Mutating a nanobody against glutamine--fructose-6-phosphate aminotransferase

The surface covered by this nanobody was a largely hydrophobic patch of helices beside the edge of a short strand, with charged residues at its rim. It belonged to glutamine--fructose-6-phosphate aminotransferase [isomerizing] from an Oscillospiraceae bacterium. All structures and outcomes here were computed, and none was measured.

Target sequence, possibly a single domain: MLLSDTEKIKPFAETANSSGYICFIGRGLDYCTAMEASLKLKEISYIPCEAYAAGELKHGTISLIDKDSLTVALCGFNELKSKTVSNVNEVKARDGKIITVADSDADIIIPETMDLFTPMLEIIPMQLLAYYTALSRGCPIDKPRNLAKSVTVE

Starting nanobody (VHH): QVQLQESGGGLVQAGGSLRLSCTVSGRIDNILGMGWFRQAAGKGREFVAAMDVGDGSPYHTDSVKGRFTISKDSAKNTMYLQMNSLKPEDTAVYYCAHLFLDSSSNSVVFELNWGQGTQVTVSS

Computed backbone of the complex, before any changes:
């Protein structure tokens, strides 16, 4: 894994770094990936972020969405894509920043594939996002706070 | 360009073992992930196992868990699929694939590149 091609992720990482709140959303298996992506970003960049099933954006939850927030929408499953796009439009209506991941018409494009493999194709771009976000913040890449306790303290 | 060379397929009796190899050459620095897929006659291609190139985390489809193990040898730029306790339903053409970020697009596009496949036949 080298820097030249994967550096195309840097603009998204700069958006994440400048955001006060980051939310990962997805439906079905995309929600499982959203949770993993949120955990990875927290672990290595220490940015406050959460994951929601996209249908769980409610008045209380959506009140955190504004021009200083970033929502990363995982739209890998075609059967649920239209519902996830609707949730993206709700975020946009509140001036929230958006990054989309899908097999077409998205900011980050992944290969079209079998549904059970889709989370793996999504997590790799999300790991790159987390890596470049941490790099932009000057965080130790291989020593997140939780992981550093088990590796460096012993 | 990345080239994938698959080997290790063949005929084996049920309960037997095979090890598939996928040797990688060319622009290895462009590889973000690798995996094995298979296609039985008359069926679609299905996911078997994959590995994150960075941290080496393996993933296996449920039907092969406990029987198949994906691994790598970084010194040889080779990924393996160790297949134990083979069953007739494992009969298929097995494909190696890698995930890469397309360098020719202004957009951020992740793509899969495929090997030519190797036949595994498990007789009962």
């Amino acid at each position: 894994m080298l820097l030249s091609d994967t550096e195309k992720i840097k603009p998204f990482a700069e958006t994440a770094n400048s955001s006060g709140y980051i939310c990962f959303i997805g439906r079905g298996l995309d929600y499982c990936t959203a949770m993993e992506a949120s955990l990875k970003l927290k672990e290595i960049s220490y940015i406050p972020c959460e994951a929601y099933a996209a249908g769980e954006l409610k008045h209380g939850t959506i009140s955190l969405i504004d021009k200083d927030s970033l929502t990363v929408a995982l739209c890998g499953f075609n059967e649920l894509k239209s519902k996830t796009v609707s949730n993206v439009n709700e975020v946009k209506a509140r001036d929230g920043k958006i990054i989309t991941v899908a097999d077409s018409d998205a900011d980050i494009i992944i290969p079209e594939t079998m549904d059970l493999f889709t989370p793996m194709l999504e997590i790799i771009p999300m790991q790159l996002l987390a890596y470049y976000t941490a790099l932009s913040r000057g965080c130790p890449i291989d020593k997140p706070r939780n992981l550093a306790k088990s590796v460096t303290v012993e | 360009q990345v080239q994938l060379q698959e080997s290790g397929g063949g005929l084996v009796q049920a309960g037997g073992s095979l090890r598939l190899s996928c040797t990688v050459s060319g622009r290895i620095d462009n590889i973000l992930g690798m995996g094995w897929f298979r296609q039985a006659a008359g069926k679609g291609r299905e996911f078997v196992a994959a590995m994150d190139v960075g941290d080496g985390s393996p993933y296996h489809t449920d039907s092969v868990k406990g029987r198949f193990t994906i691994s790598k040898d970084s010194a040889k730029n080779t990924m393996y699929l160790q297949m134990n306790s083979l069953k007739p339903e494992d009969t298929a053409v097995y494909y190696c694939a890698h995930l890469f970020l397309d360098s020719s697009s202004n957009s951020v596009v992740f793509e899969l590149n495929w090997g030519q496949g190797t036949q595994v036949t498990v007789s009962s």

Numbering is sequential along each chain, with no antibody scheme applied. In the starting model, the binder's CDR3 paired with the target's strand through backbone hydrogen bonds to Ile109. Binder residues Phe37, Phe47 and Tyr59 together covered the target's Met114, Phe117 and Met120. Each trial was made on the running best and compared with it.

Trial 1, M51Q in CDR2, was predicted to be tolerated. Neither side chain made steady contact with the target, and although binder Leu99 lost its packing against target Leu121, the ranking held. The starting design remained the running best.

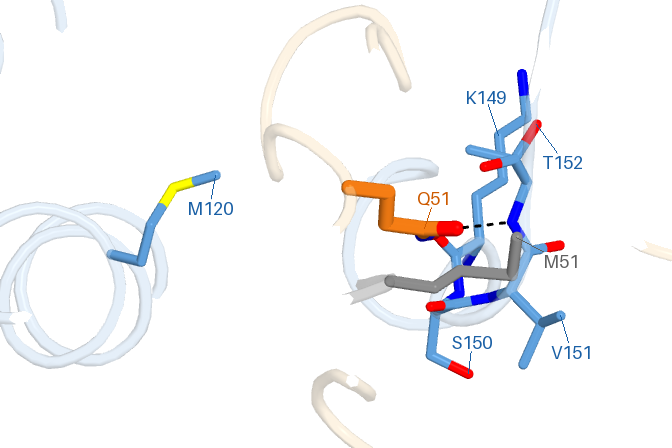
M51Q with target Met120 and Lys149 to Thr152, showing the old side chain in gray, the new one in orange and target residues in blue. Only one of the repeated predictions is pictured each time, with dashes for its possible hydrogen bonds; the text counts only contacts that most of the models share.

Trial 2 introduced D29Q in CDR1 and ranked about the same, so it was not kept. Binder Asp29 had rested against target Leu2, whereas glutamine found no steady partner and the pose shifted. The Leu2 contact apparently counted for little.

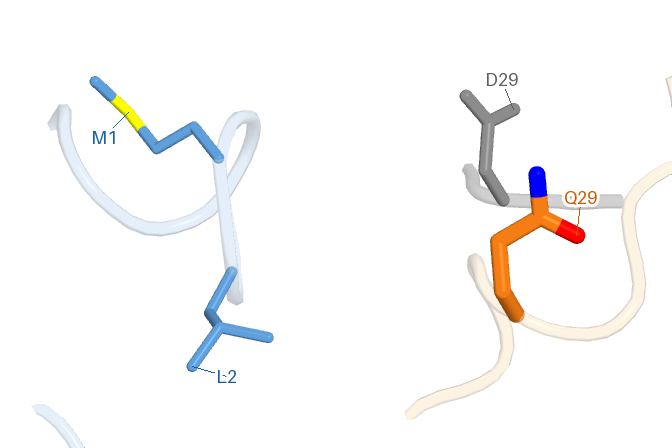
D29Q beside target Met1 and Leu2.

Trial 3 combined L101H, V108E and F110I in CDR3, ranked far lower and was discarded. Binder Leu101 had lain against target Asp5, Thr6 and Lys8. Binder Val108 and Phe110 had supplied the strand pairing, the valine also touching target Lys8, Phe12 and Ile108, and the phenylalanine target Ile108, Pro125 and Leu128. The variant could not be placed reliably. Adding a charge and removing a ring in such a greasy region plausibly hurt, but the trial could not apportion blame.

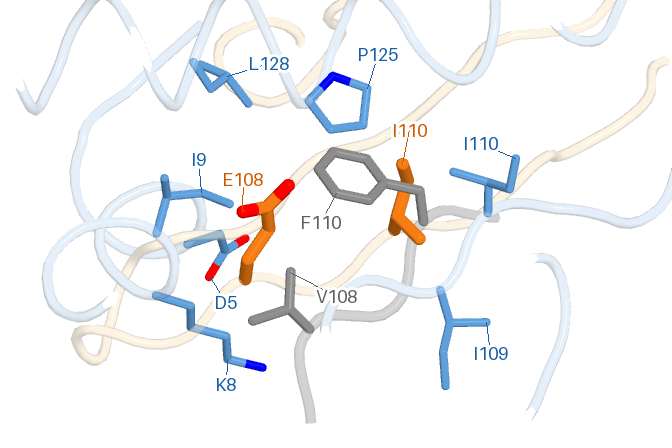
F110I and V108E, overlaid on the earlier pose, near target Lys8, Ile9, Ile109, Pro125 and Leu128.

In trial 4, G33L in CDR1 was predicted to be advantageous. Binder Gly33 had only grazed target Ile124, while leucine reached target Phe117 and Met120. Nearby, binder Asn30 gained a hydrogen bond to target Asp5, and binder Leu32 met target Ile124. The new side chain probably filled an empty space over hydrophobic helix surface. This variant became the running best.

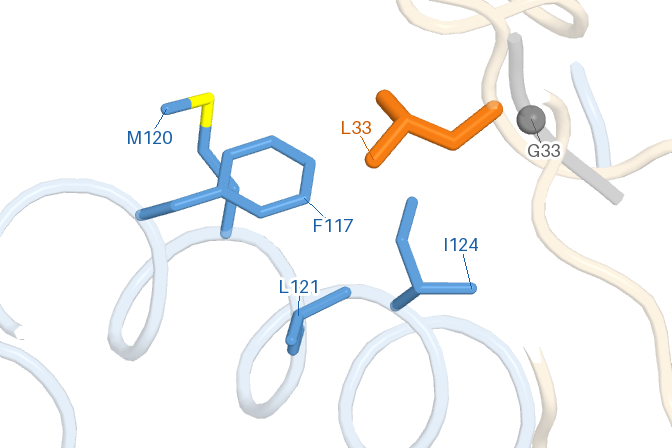
G33L among target Phe117, Met120, Leu121 and Ile124.

R27E, D52H and S107W came together in trial 5 and were predicted to be severely damaging. Binder Arg27 had formed a salt bridge with target Asp5, binder Asp52 had brushed target Ile124 and Gln127, and binder Ser107 had just reached target Lys8. No trustworthy pose emerged afterward. Reversing the charge opposite Asp5 could have caused repulsion, though the larger histidine or tryptophan might equally have fitted badly. All three were dropped.

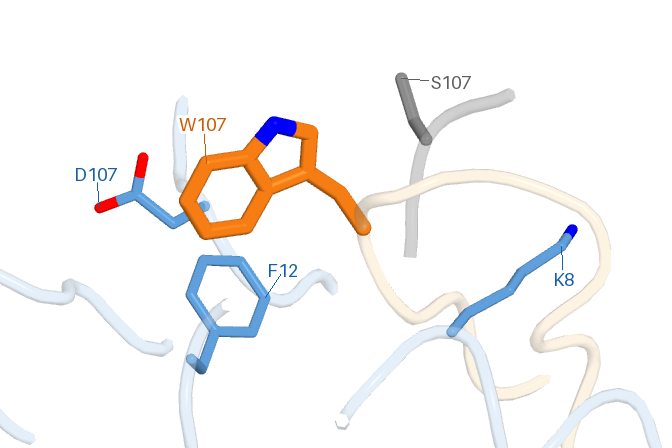
S107W, overlaid on the earlier pose, with target Lys8, Phe12 and Asp107.

Trial 6, V108L in CDR3, ranked lower and was set aside. Leucine kept the valine's contacts and added target Ile9, but the pose moved. Binder Asn30 lost its hydrogen bond to target Asp5, binder Leu101 left target Lys8, and binder Phe110 lost a contact it had by then made with target Ile9. The extra bulk seemed to be accommodated at its neighbors' expense.

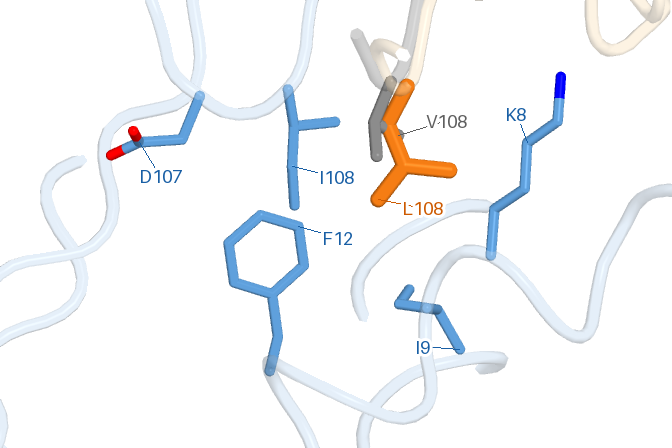
V108L with target Lys8, Ile9, Phe12 and Ile108.

With S105A in CDR3, trial 7 left the ranking essentially unchanged, and serine stayed. This position hydrogen bonded to target Lys8 through its backbone, which alanine did too, so the hydroxyl appeared dispensable.

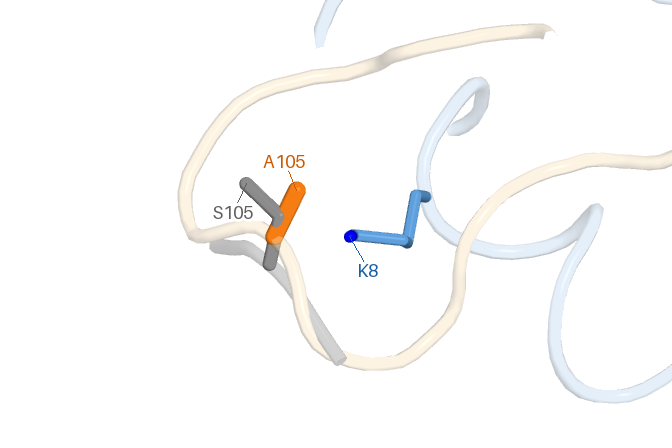
S105A next to target Lys8.

Trial 8 made F110R alone, which ranked far lower and was rejected. The binder's ring had sat among target Ile9, Ile108, Pro125 and Leu128, and with arginine the complex had no dependable pose. That hydrophobic pocket presumably offered nothing to compensate for burying a charge.

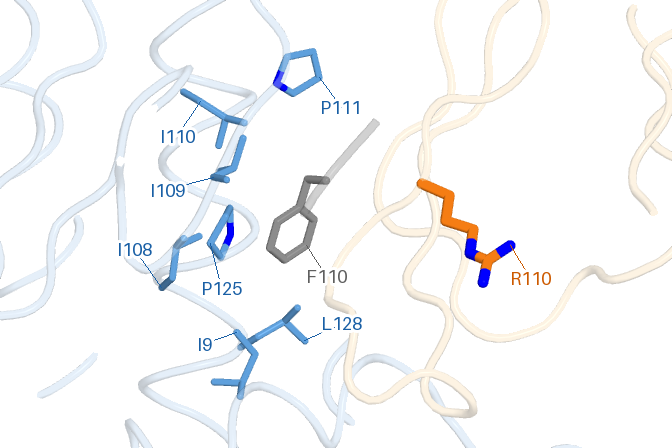
F110R, overlaid on the earlier pose, among target Ile9, Ile108, Ile109, Pro125 and Leu128.

G54I in CDR2, trial 9, ranked higher. Binder Gly54 had scarcely reached target Asn146, but isoleucine settled against target Ile124, Gln127 and Leu128. Binder Asp52 and Asp55 also gained hydrogen bonds to target Gln127, while binder Phe110 lost touch with target Ile9. The likely benefit was added hydrophobic cover that also seated the loop's polar groups. G54I joined G33L in the running best.

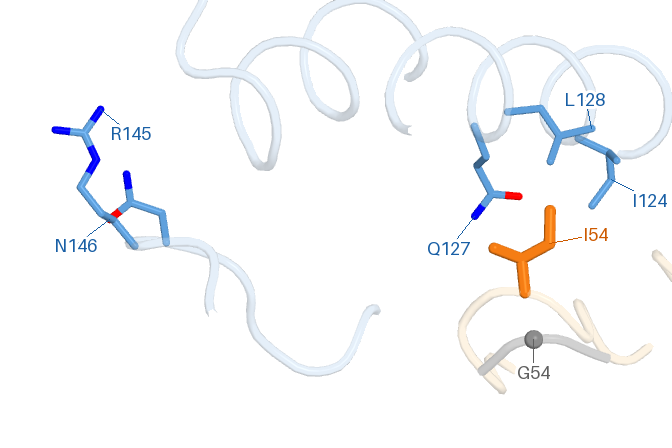
G54I with target Ile124, Gln127, Leu128 and Asn146.

For trial 10, F110G was predicted to be strongly damaging. Glycine preserved the backbone pairing with target Ile109 but gave up the packing against target Ile108, Pro125 and Leu128. Elsewhere, binder Val108 gained target Ile9 and binder Leu101 lost target Lys8. Strand pairing apparently could not make up for an empty pocket, and Phe110 was retained.

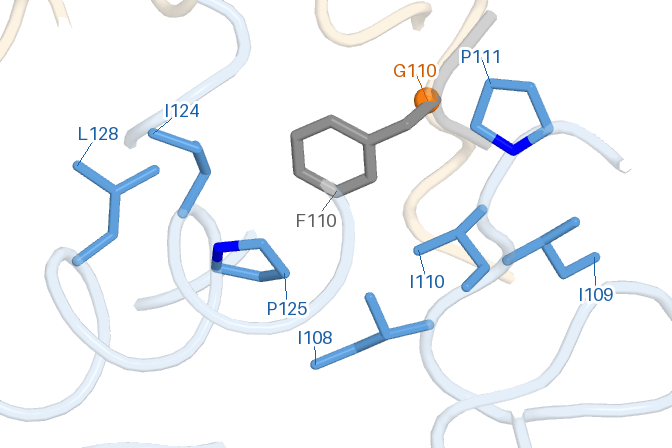
F110G with target Ile108, Ile109, Pro125 and Leu128.

Trial 11 tested L101H by itself, and it ranked lower. Histidine still touched target Asp5, Thr6 and Lys8, and added a hydrogen bond to the Asp5 backbone. A backbone hydrogen bond to target Lys8 passed from binder Asp102 to Ser103, and binder Val108 picked up target Ile9. These contacts did not explain the drop. Leucine stayed.

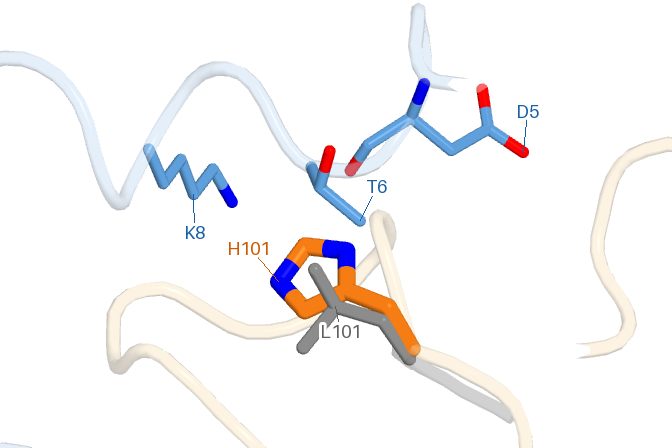
L101H beside target Asp5, Thr6 and Lys8.

V108L returned in trial 12, now alongside G54I, and was predicted to be tolerated. Leucine again added target Ile9, and binder Leu101 again lost target Lys8, but this time the pose held. The cost of the larger side chain therefore seemed to depend on the rest of the interface. With no gain, it was not adopted.

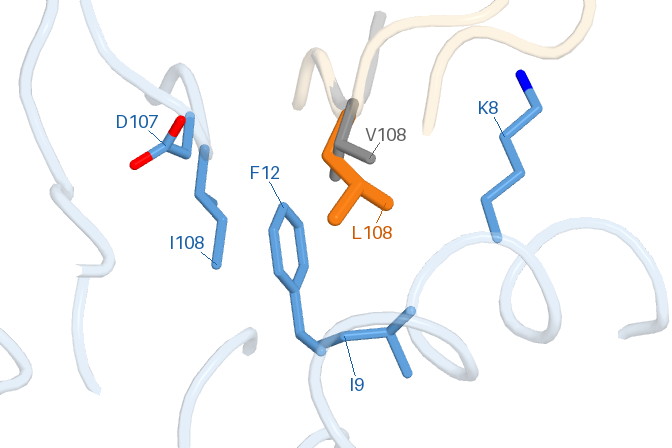
V108L near target Lys8, Ile9, Phe12, Asp107 and Ile108.

Trial 13, S57R in CDR2, ranked about level with the running best and was not kept. Serine had no steady partner, whereas arginine formed a salt bridge with target Glu36. Salt bridges often barely repay the cost of shedding water and ordering a long side chain, which may have been the case here.

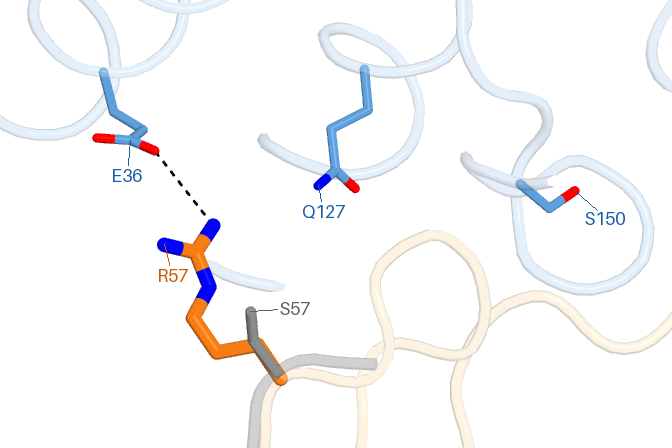
S57R with target Glu36, Gln127 and Ser150.

M34G in CDR1 was predicted to be tolerated in trial 14. Neither residue engaged the target steadily, and methionine was retained. This position usually faces a nanobody's core, so the result was no assurance that glycine would leave the fold stable.

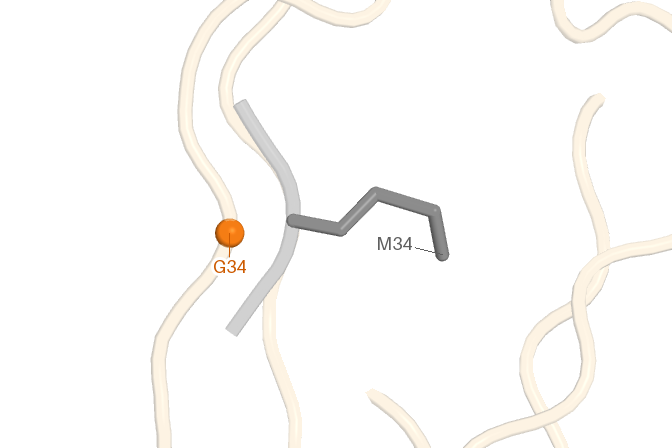
M34G, with no target residue close enough to draw.

Trial 15 brought N106S to CDR3 and made no appreciable difference. Both side chains lacked a lasting contact with the target, and the running best stood.

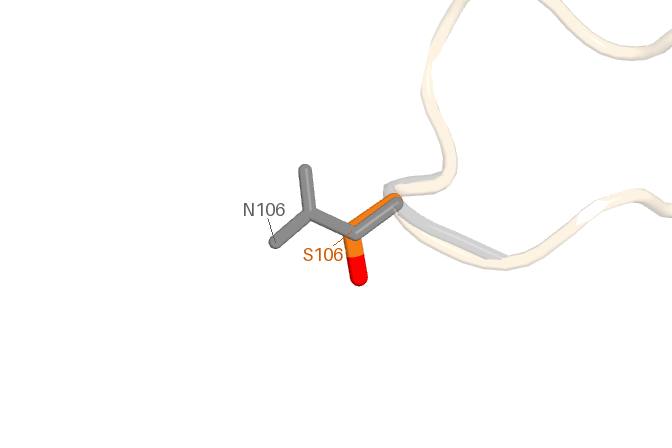
N106S, with no target residue near enough to be shown.

Trial 16 combined L32Y, V53Y and S57R and was predicted to be advantageous. Binder Leu32 had touched target Ile124, and tyrosine kept that contact while extending to target Thr6, Leu128 and Leu147. Binder Val53 had lacked a steady partner, but Tyr53 lay against target Asn146 and made a backbone hydrogen bond to it. Binder Arg57 again paired with target Glu36. In CDR3, Val108 gained target Ile9 and Phe110 gained target Ile124, while Leu101 lost target Thr6 and Lys8. Because S57R alone had been neutral, the tyrosines' wider reach was a plausible contributor, though neither was tested alone and the arginine might have helped in their company. All three were carried forward.

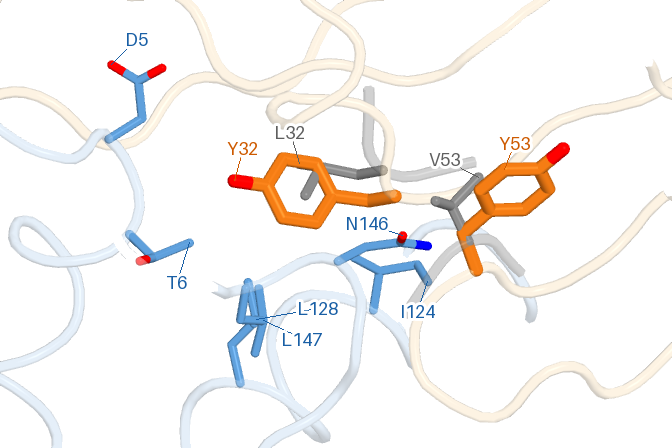
L32Y and V53Y with target Thr6, Ile124, Leu128, Asn146 and Leu147.

The overall best design carried L32Y, G33L, V53Y, G54I and S57R. It ranked far higher than the start, and its interface was predicted with confidence.

Final sequence: QVQLQESGGGLVQAGGSLRLSCTVSGRIDNIYLMGWFRQAAGKGREFVAAMDYIDGRPYHTDSVKGRFTISKDSAKNTMYLQMNSLKPEDTAVYYCAHLFLDSSSNSVVFELNWGQGTQVTVSS

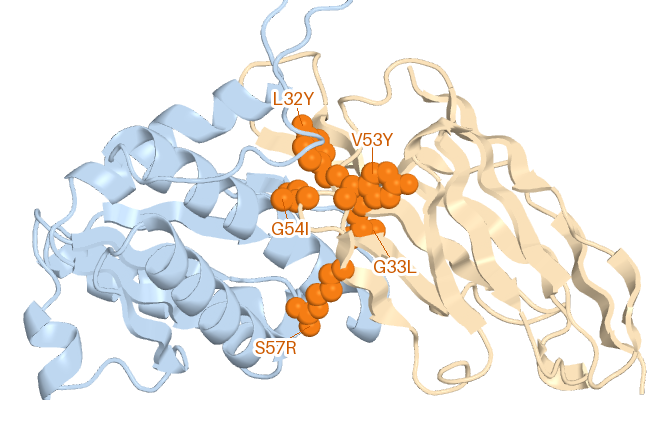
The whole final complex, with the target in pale blue, the binder in pale orange and side chains that differ from the start as orange spheres.

The predictions favored a binder whose CDR3 paired with the target's strand at Ile109 and filled the adjacent hydrophobic pocket with Phe110. On the same loop, leucine was preferred to histidine at 101, and compact valine at 108 did as well as leucine or better. Binder Phe37, Phe47, Tyr59, Leu99 and Leu112 covered further hydrophobic surface, although they were never mutated.

The clearest predicted gains came from giving binder positions 33 and 54 aliphatic side chains in place of glycine, over the target's helical surface from Phe117 to Leu128, with binder Asp52 and Asp55 hydrogen bonding to target Gln127. Tyrosines at binder positions 32 and 53 with arginine at 57 were favored as a set. Single swaps that stayed out of contact brought no benefit, nor did a lone added salt bridge. The predictions argued most directly against putting a charge at binder position 110 or stripping its side chain, and more tentatively, since these came only in combinations, against acidic residues at 108 or at 27, opposite the target's Asp5.